# Nanobody substitutions against YbeY

The target is the rRNA maturation RNase YbeY from Candidatus Chisholmbacteria.

Target sequence: MVKIVIRAEARFPVNRDRVRGAVGKVVDEYGVKEAVVNVIVVGKRQMAKLNRQWLGREGATDVLSFPLEDVESRESSQAGFVYPPDLPLMLGDVVVCWPEAIKQAAERNVLVDDEVAMLVEHGLRHLLGEHHD

Starting nanobody, numbered sequentially along the chain: QVQLVESGGGLVQAGGSLRLSCTASGRTFGYGVMAWFRQAPGKERDRVSAIGGGGSYIWYHDSVKGRFTISRDNAKNTVYLQMNSLKPEDTAVYYCAAGEGIAALFLGDDDYWGQGTQVTVSS

A model of the two together, with the target as the first chain:
């Protein structure tokens, strides 16, 4: 079972079912059976703060990923810390900038809900160790 | 709710060591992220180190990398910060924080914070 935690301010009318579908699609593709994924939807100011303070870059971007655990680290216990056997894999955060998603949806002539889902999929693939150019 | 209680602060000479502890009380000692922040006199609160629930994600601010070590004991609901080779610029109130993820802690939403413990490093 994959648990999806979605956090968004009320001013961002995120289609939560579409986001859950996007996460479900990617975790199924990777064969992930039990995990927790956080999806956080933010504005430009919060995204710029994260981008600057975590990555040393200026300005807002469309999506950021913050890994916590991956499948290999759970299997190896490499930090000398035994992962609790009953705890689902805590994959990390995918953060989507709502204003950037709106801008990109308009540029691509797609629905905002579909653009957000695409950004969530890309961010989650990044958490699972896949790179996209 | 989660309550976080820090301990282990104090006065120490430059070059010395301290070990901070943060014990979570309540039902939800998180499997997410626990972190240490610090606030020096006249400065903004800044991140020091973070550790994930599985213990494999560990992060250090560049200013403390190589000198500080974060660790976590989930059986005791406790996170530790071993601080070695202390410098006067490490003088600050150190806060323990807990959240569901790195971004949540960084943005300050729904975070749990301790009351802080004073670390003073004399020259």
């Amino acid at each position: 079972m994959v648990k999806i935690v979605i956090r968004a301010e009320a001013r961002f009318p995120v289609n939560r079912d579409r986001v859950r579908g996007a996460v479900g699609k990617v975790v199924d593709e990777y064969g992930v059976k039990e995990a927790v994924v956080n999806v956080i939807v933010v504005g430009k100011r919060q995204m710029a703060k994260l981008n600057r303070q975590w990555l040393g870059r200026e300005g807002a971007t469309d999506v950021l990923s913050f890994p916590l655990e991956d499948v290999e680290s759970r299997e190896s216990s490499q930090a000398g810390f035994v992962y609790p056997p009953d705890l689902p894999l805590m994959l990390g955060d995918v953060v989507v900038c709502w204003p950037e998603a709106i801008k990109q949806a308009a540029e691509r002539n797609v629905l905002v809900d579909d653009e957000v889902a695409m950004l969530v999929e890309h961010g989650l693939r990044h958490l699972l160790g896949e790179h996209h150019d | 709710q989660v309550q976080l209680v820090e301990s282990g602060g104090g006065l120490v000479q430059a070059g010395g060591s301290l070990r901070l502890s943060c014990t979570a009380s309540g039902r939800t000692f998180g499997y997410g992220v626990m972190a240490w922040f610090r606030q020096a006199p006249g400065k903004e609160r800044d991140r020091v180190s973070a550790i994930g629930g599985g213990g494999s994600y560990i992060w250090y601010h560049d200013s403390v990398k190589g000198r500080f070590t974060i660790s976590r004991d989930n059986a005791k609901n406790t996170v530790y910060l071993q601080m070695n080779s202390l410098k006067p610029e490490d003088t600050a109130v150190y806060y323990c924080a807990a959240g569901e993820g790195i971004a949540a802690l960084f943005l300050g939403d729904d975070d749990y914070w301790g009351q802080g413990t004073q670390v003073t490093v004399s020259s």

All structures and binding outcomes here are computed predictions, not measurements.

## The CDR1 edge and the CDR3 loop

Problem 1. The binder's Tyr31, in CDR1, rests against target Leu87. Is p.Tyr31Leu predicted to help or hurt?

Solution. Neither. Leucine only grazes Leu87. Elsewhere, binder Gly53 gains a backbone hydrogen bond to target Glu69, while binder Glu100 loses one to target Asn38. The aromatic ring seems dispensable.

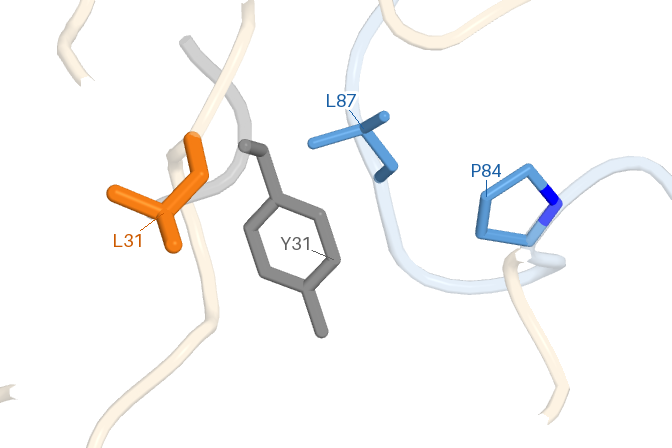
The p.Tyr31Leu site near target Pro84 and Leu87, with the old side chain gray, the new one orange and target residues blue. Throughout, dashed lines are the polar contacts of just the one model drawn; some don't hold up in repeat predictions, and the text doesn't count them.

Problem 2. Gly101, in the binder's CDR3, brushes target Asn38, Leu68 and Asp93. After p.Gly101Ala, does predicted binding go down?

Solution. No, it stays level. Alanine lightly touches target Asn38, Ile40 and Asp93, and binder Tyr57 picks up target Pro67. A methyl group apparently fits but adds little.

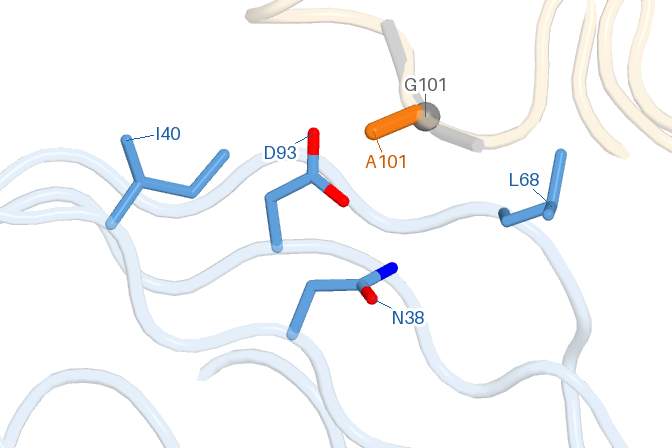
The p.Gly101Ala site with target Asn38, Ile40, Leu68 and Asp93.

Problem 3. The binder's Leu105, in CDR3, has no lasting contact with the target. Should p.Leu105Phe be considered a gain-of-binding variant?

Solution. Yes, it gains predicted binding and becomes the parent sequence for the next trial. Phenylalanine makes no lasting contact either. Binder Asp111 gains a salt bridge with target Arg7, but binder Ser56 loses its hydrogen bond to target Ser73. Framework Arg47 gives up target Gln53 and sits near the target's like-charged Lys49. These mixed changes do not clearly explain the gain, which may come from an effect on loop shape.

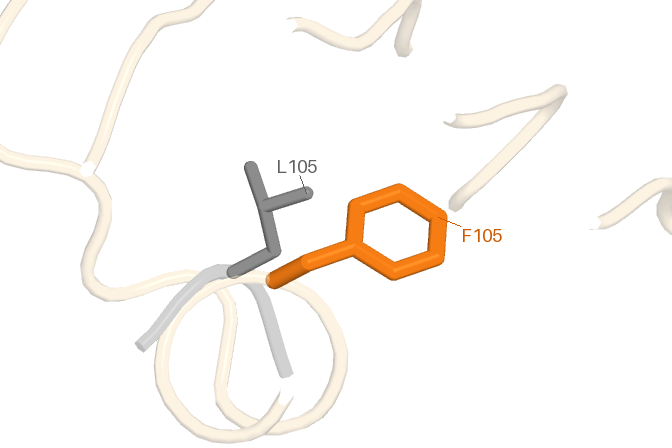
The p.Leu105Phe site, with no target residue close enough to draw.

Problem 4. The binder's Ile102, in CDR3, lies against target Phe66 and Leu68, and its backbone hydrogen-bonds to target Asp93. Does p.Ile102Val help or hurt in the prediction?

Solution. Neither, so the parent sequence stays. Valine loses Leu68 but keeps Phe66 and the hydrogen bond, and binder Ala103 now also meets Phe66. A shorter branched hydrocarbon seems sufficient for this greasy patch.

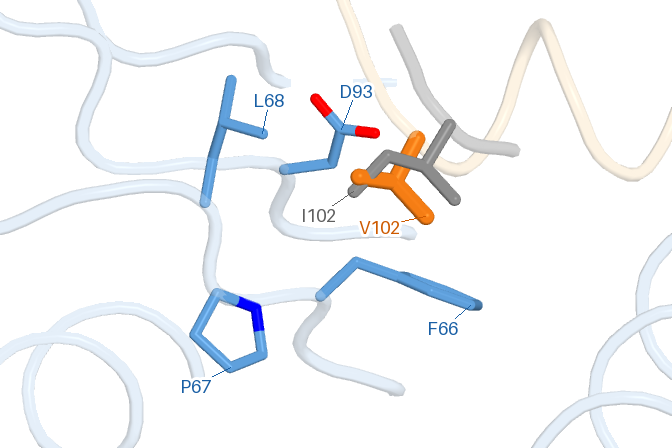
The p.Ile102Val site with target Phe66, Pro67, Leu68 and Asp93.

## CDR2, CDR1 and the middle of CDR3

Problem 5. Gly54, in the binder's CDR2, skims target Glu69 and Phe81. Does modelled binding fall after p.Gly54Ile?

Solution. No, it holds steady. Isoleucine contacts target Glu69, Ser73, Arg74 and Tyr83, with a backbone hydrogen bond to Glu69, while binder Tyr31 loses target Met90. These largely polar neighbors may offer little reward for a hydrophobic side chain.

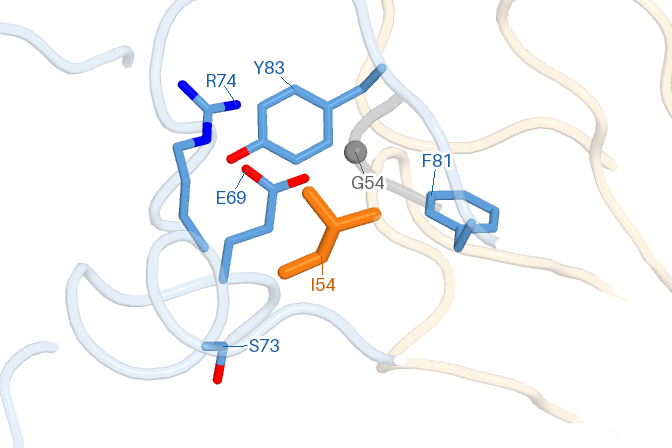
The p.Gly54Ile site with target Glu69, Ser73, Arg74, Phe81 and Tyr83.

Problem 6. The binder's Gly30, in CDR1, just reaches target Leu87. Is p.Gly30Ala a gain-of-binding variant?

Solution. No, it is predicted to be neutral. Alanine has no persistent target contact, which suggests a peripheral position.

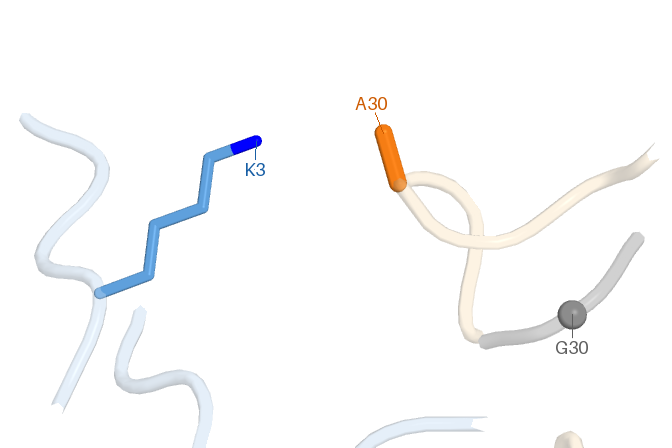
The p.Gly30Ala site with target Lys3, the old binder superimposed on the new pose.

Problem 7. The binder's Ala103, in CDR3, sits against target Leu50 and makes a backbone hydrogen bond to target Asp93. Does p.Ala103His help or hurt?

Solution. It hurts predicted binding badly and is dropped. The variant has no reliable docked arrangement, so its contacts are unknown. A bulky, polar ring probably cannot fit where the backbone approaches the target so closely.

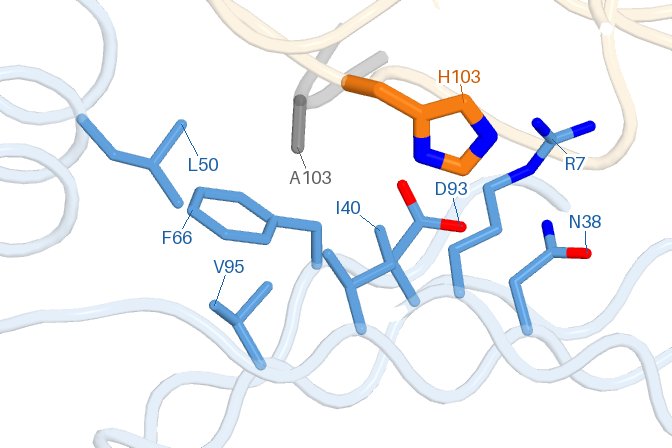
The p.Ala103His site with target residues including Leu50, Phe66 and Asp93.

Problem 8. Val33, in the binder's CDR1, lightly touches target Leu68. After p.Val33Thr, does predicted binding go down?

Solution. Yes, it goes down, and valine is kept. Threonine touches Leu68 just as lightly, and binder Ser56 gains a hydrogen bond to target Glu69, so the contacts do not explain the loss. A hydroxyl may be less welcome than a methyl beside leucine.

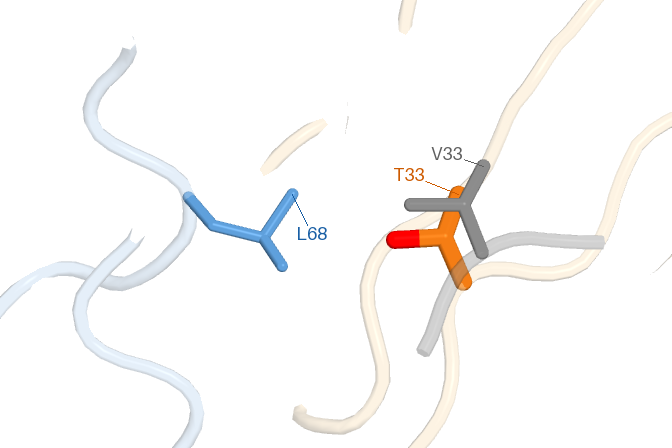
The p.Val33Thr site with target Leu68.

## CDR3 at the target's helix and strands, and the flanking loops

Problem 9. The binder's Leu107, in CDR3, leans on Gln46 and Leu50 in a target helix. Should p.Leu107Trp count as a gain-of-binding variant?

Solution. No, modelled binding is neutral. Tryptophan keeps both contacts, adds target Ile40, Val42 and Lys49, and hydrogen-bonds to the Gln46 backbone. Binder Arg47 no longer sits near Lys49, but the salt bridge from binder Asp111 to target Arg7 disappears. The site has room for a large ring, though gains and losses may cancel.

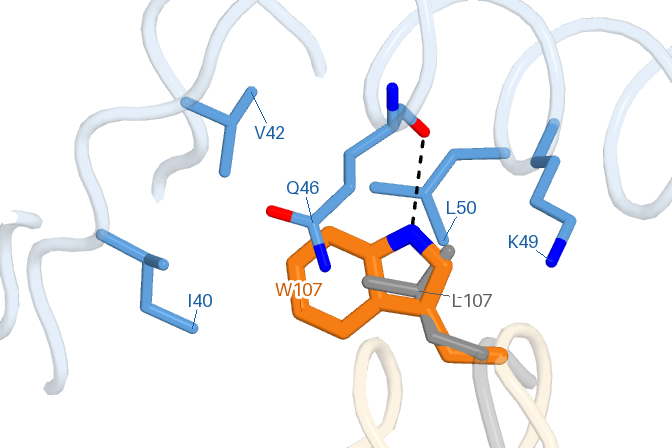
The p.Leu107Trp site with target Ile40, Val42, Gln46, Lys49 and Leu50.

Problem 10. In the parent sequence, Gly101 of CDR3 grazes target Asn38 and Asp93. Is p.Gly101Leu expected to help or hurt?

Solution. Neither. Leucine settles against target Arg7, Asn38, Ile40 and Asp93. Binder Tyr31 also gains target Leu87, and binder Arg47 hydrogen-bonds to target Gln53. As with alanine, there is room, but covering mostly polar groups with hydrocarbon may earn little.

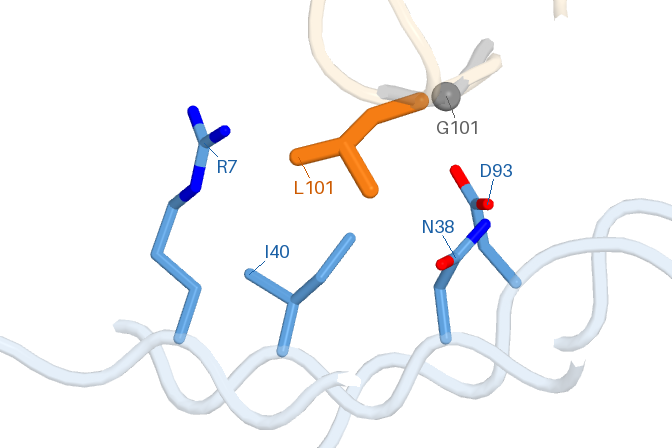
The p.Gly101Leu site with target Arg7, Asn38, Ile40 and Asp93.

Problem 11. The parent sequence still has Leu107 against target Gln46 and Leu50. Does predicted binding fall after p.Leu107Gln?

Solution. Yes, it falls sharply, and no trustworthy complex emerges. Glutamine is roughly leucine's size but ends in a polar amide. Since tryptophan is tolerated, the likely requirement is a nonpolar surface facing Leu50.

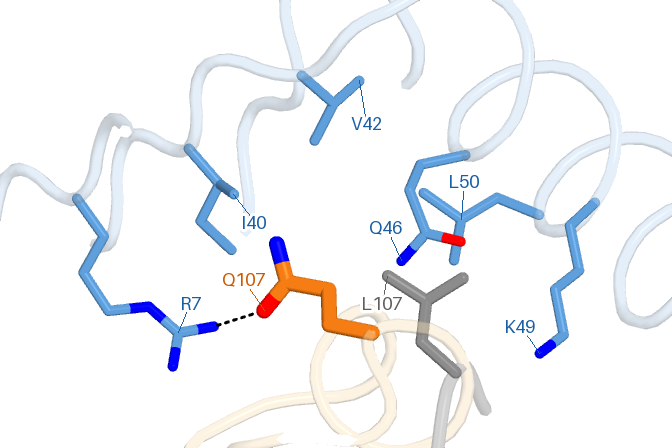
The p.Leu107Gln site with target residues including Ile40, Gln46 and Leu50.

Problem 12. Back in CDR1, binder Gly30 makes only glancing contact with target Leu87. Is p.Gly30Leu a gain-of-binding variant?

Solution. No, predicted binding is about the same. Leucine, like alanine, finds no steady partner, so this position probably offers a side chain nothing to grip.

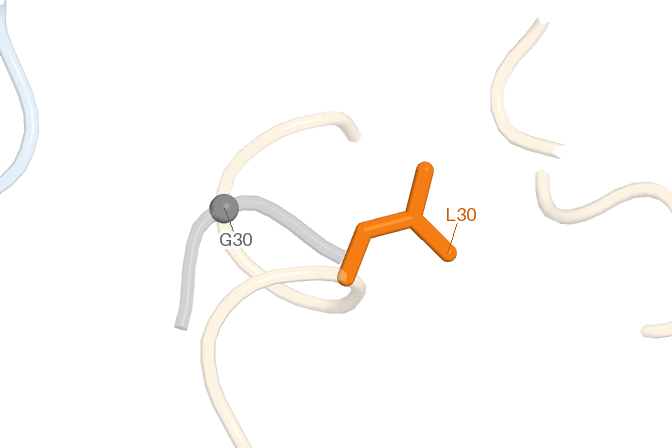
The p.Gly30Leu site, the old binder superimposed on the new pose, with no target residue close enough to draw.

Problem 13. Binder Leu107 covers target Gln46 and Leu50. Does p.Leu107Gly help or hurt?

Solution. It hurts modelled binding severely, leaving the binder without a dependable placement. Glycine removes the side chain and may also loosen the loop. Together with glutamine, this points to a need for hydrophobic bulk.

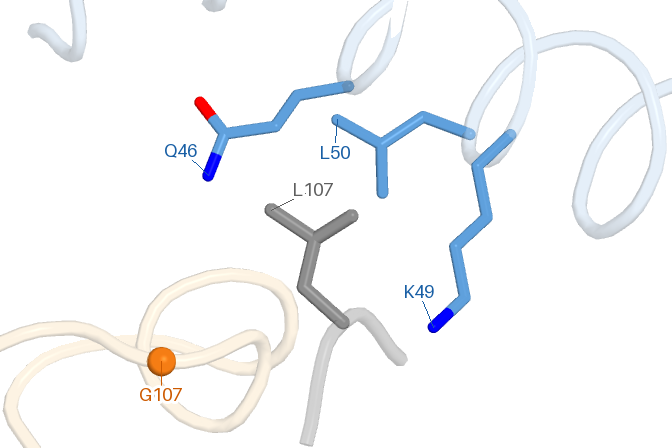
The p.Leu107Gly variant superimposed on the earlier design's pose, with target Gln46, Lys49 and Leu50.

Problem 14. Binder Ile102 rests on target Phe66 and Leu68, with its backbone bonded to target Asp93. After p.Ile102Arg, does predicted binding go down?

Solution. Yes, steeply, and the variant cannot be placed with confidence. A nearby aspartate might seem inviting, but its partner here is the backbone. The side chain faces a hydrophobic patch, which probably accepts valine yet rejects a long, charged group.

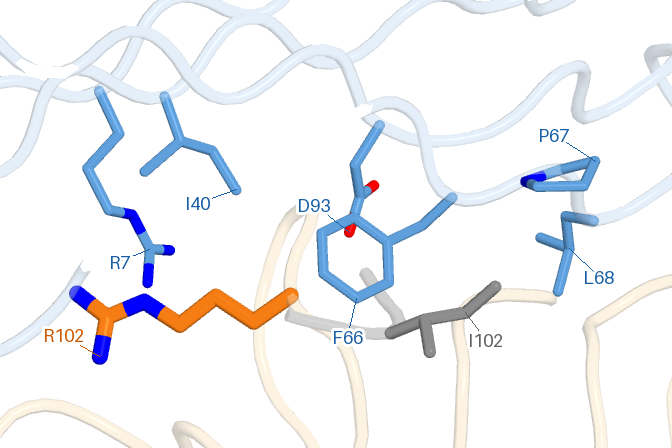
The p.Ile102Arg variant superimposed on the earlier design's pose, with target residues including Phe66, Leu68 and Asp93.

Problem 15. Tyr57, in the binder's CDR2, lies against target Leu68. Should p.Tyr57Leu be considered a gain-of-binding variant?

Solution. No, it loses predicted binding, and tyrosine stays. Leucine also packs against Leu68, so the contacts leave the loss unexplained. A broad, flat ring may cover this surface better.

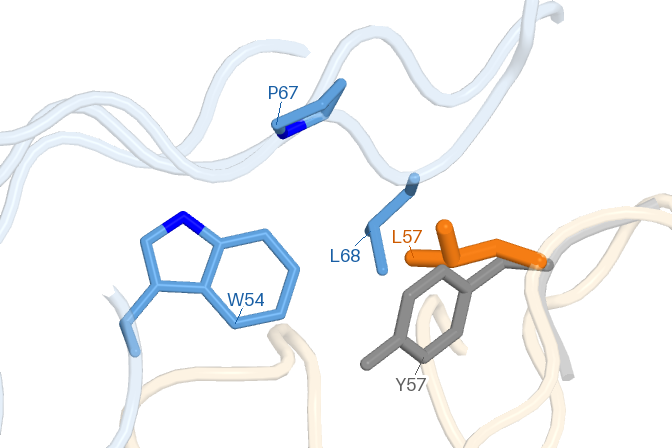
The p.Tyr57Leu site with target Trp54, Pro67 and Leu68.

Problem 16. Binder Leu107 meets the target helix at Gln46 and Leu50. Is p.Leu107Ile predicted to help or hurt?

Solution. Neither, so leucine remains. Isoleucine keeps Leu50 and trades Gln46 for target Ile40 and Val42. Binder Arg47 leaves target Lys49 and hydrogen-bonds to the backbone of target Gln53 and Trp54, while binder Asp111 and Tyr31 lose target Arg7 and Met90, respectively. Hydrophobic bulk seems to matter more than exact shape.

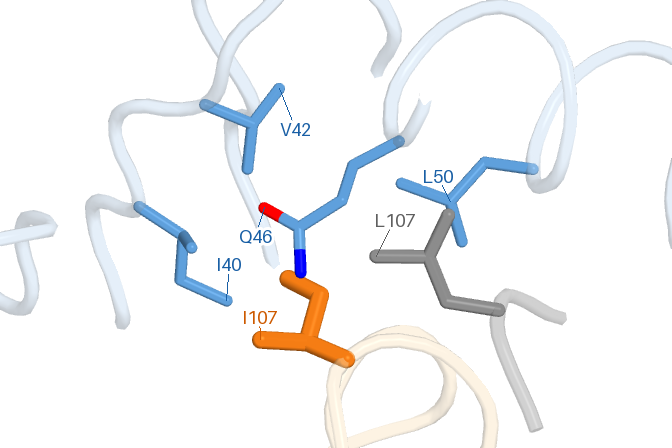
The p.Leu107Ile site with target Ile40, Val42, Gln46 and Leu50, the old binder superimposed on the new pose.

Problem 17. The binder's Glu100, in CDR3, forms a salt bridge with target Arg7 and a backbone hydrogen bond to target Asn38. After p.Glu100Leu, does predicted binding go down?

Solution. No, it goes up instead, and the substitution is kept. Leucine retains the hydrogen bond and packs across Val5, Arg7, Asn38 and Ile40 on the target's strands. Binder Ile102 and Ala103 gain target Trp54 and Phe66, respectively, while binder Tyr31 loses target Met90. Covering this partly hydrophobic surface is probably worth more than the salt bridge, especially as binder Asp111 still pairs with Arg7.

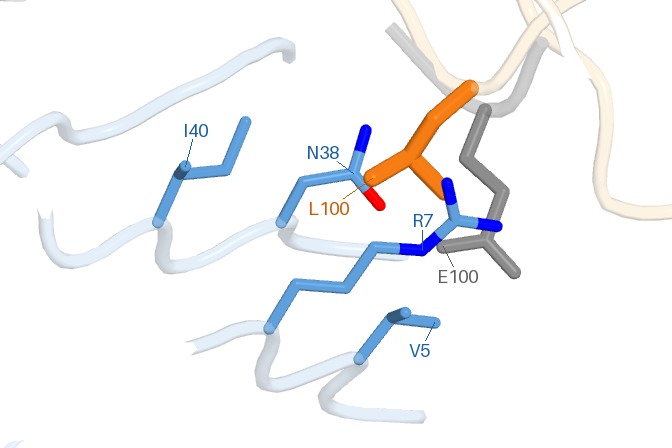
The p.Glu100Leu site with target Val5, Arg7, Asn38 and Ile40.

## The whole interface

The best design overall is p.Glu100Leu+p.Leu105Phe. It is predicted to bind far better than the starting nanobody, with moderate confidence in the modelled interface.

Final sequence: QVQLVESGGGLVQAGGSLRLSCTASGRTFGYGVMAWFRQAPGKERDRVSAIGGGGSYIWYHDSVKGRFTISRDNAKNTVYLQMNSLKPEDTAVYYCAAGLGIAAFFLGDDDYWGQGTQVTVSS

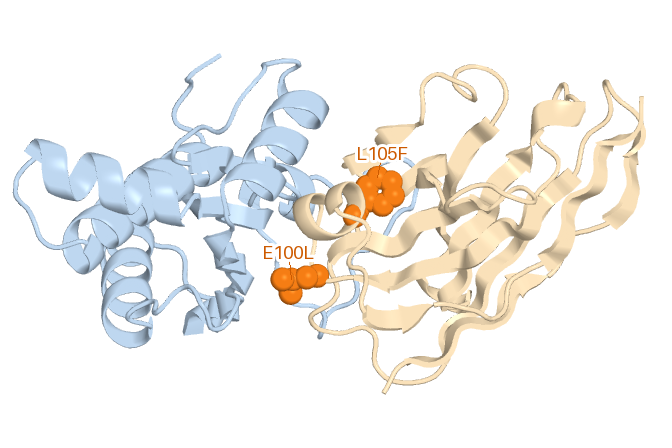
The final complex, with the target pale blue, the binder pale orange and the side chains changed by p.Glu100Leu+p.Leu105Phe as orange spheres.

The predictions favor a largely hydrophobic CDR3, held by backbone hydrogen bonds to target Asn38 and Asp93. On the binder, they favor leucine over glutamate at 100, facing target Val5 and Ile40, and isoleucine or valine at 102, facing target Phe66. Position 103 appears to need a small side chain, and 107 a sizable hydrophobic one (leucine, isoleucine or tryptophan) against target Leu50. Phenylalanine is preferred to leucine at 105, perhaps indirectly.

Beside target Leu68, the predictions favor keeping binder Tyr57 and Val33. Binder Phe106 contacts target Trp54 and Phe66, and binder Asp111 pairs with target Arg7, although neither is tested by substitution. Binder positions 30, 31, 54 and 101 tolerate the changes tried without benefit.

The predictions argue most strongly against charge at 102, a bulky polar ring at 103, and a polar or absent side chain at 107.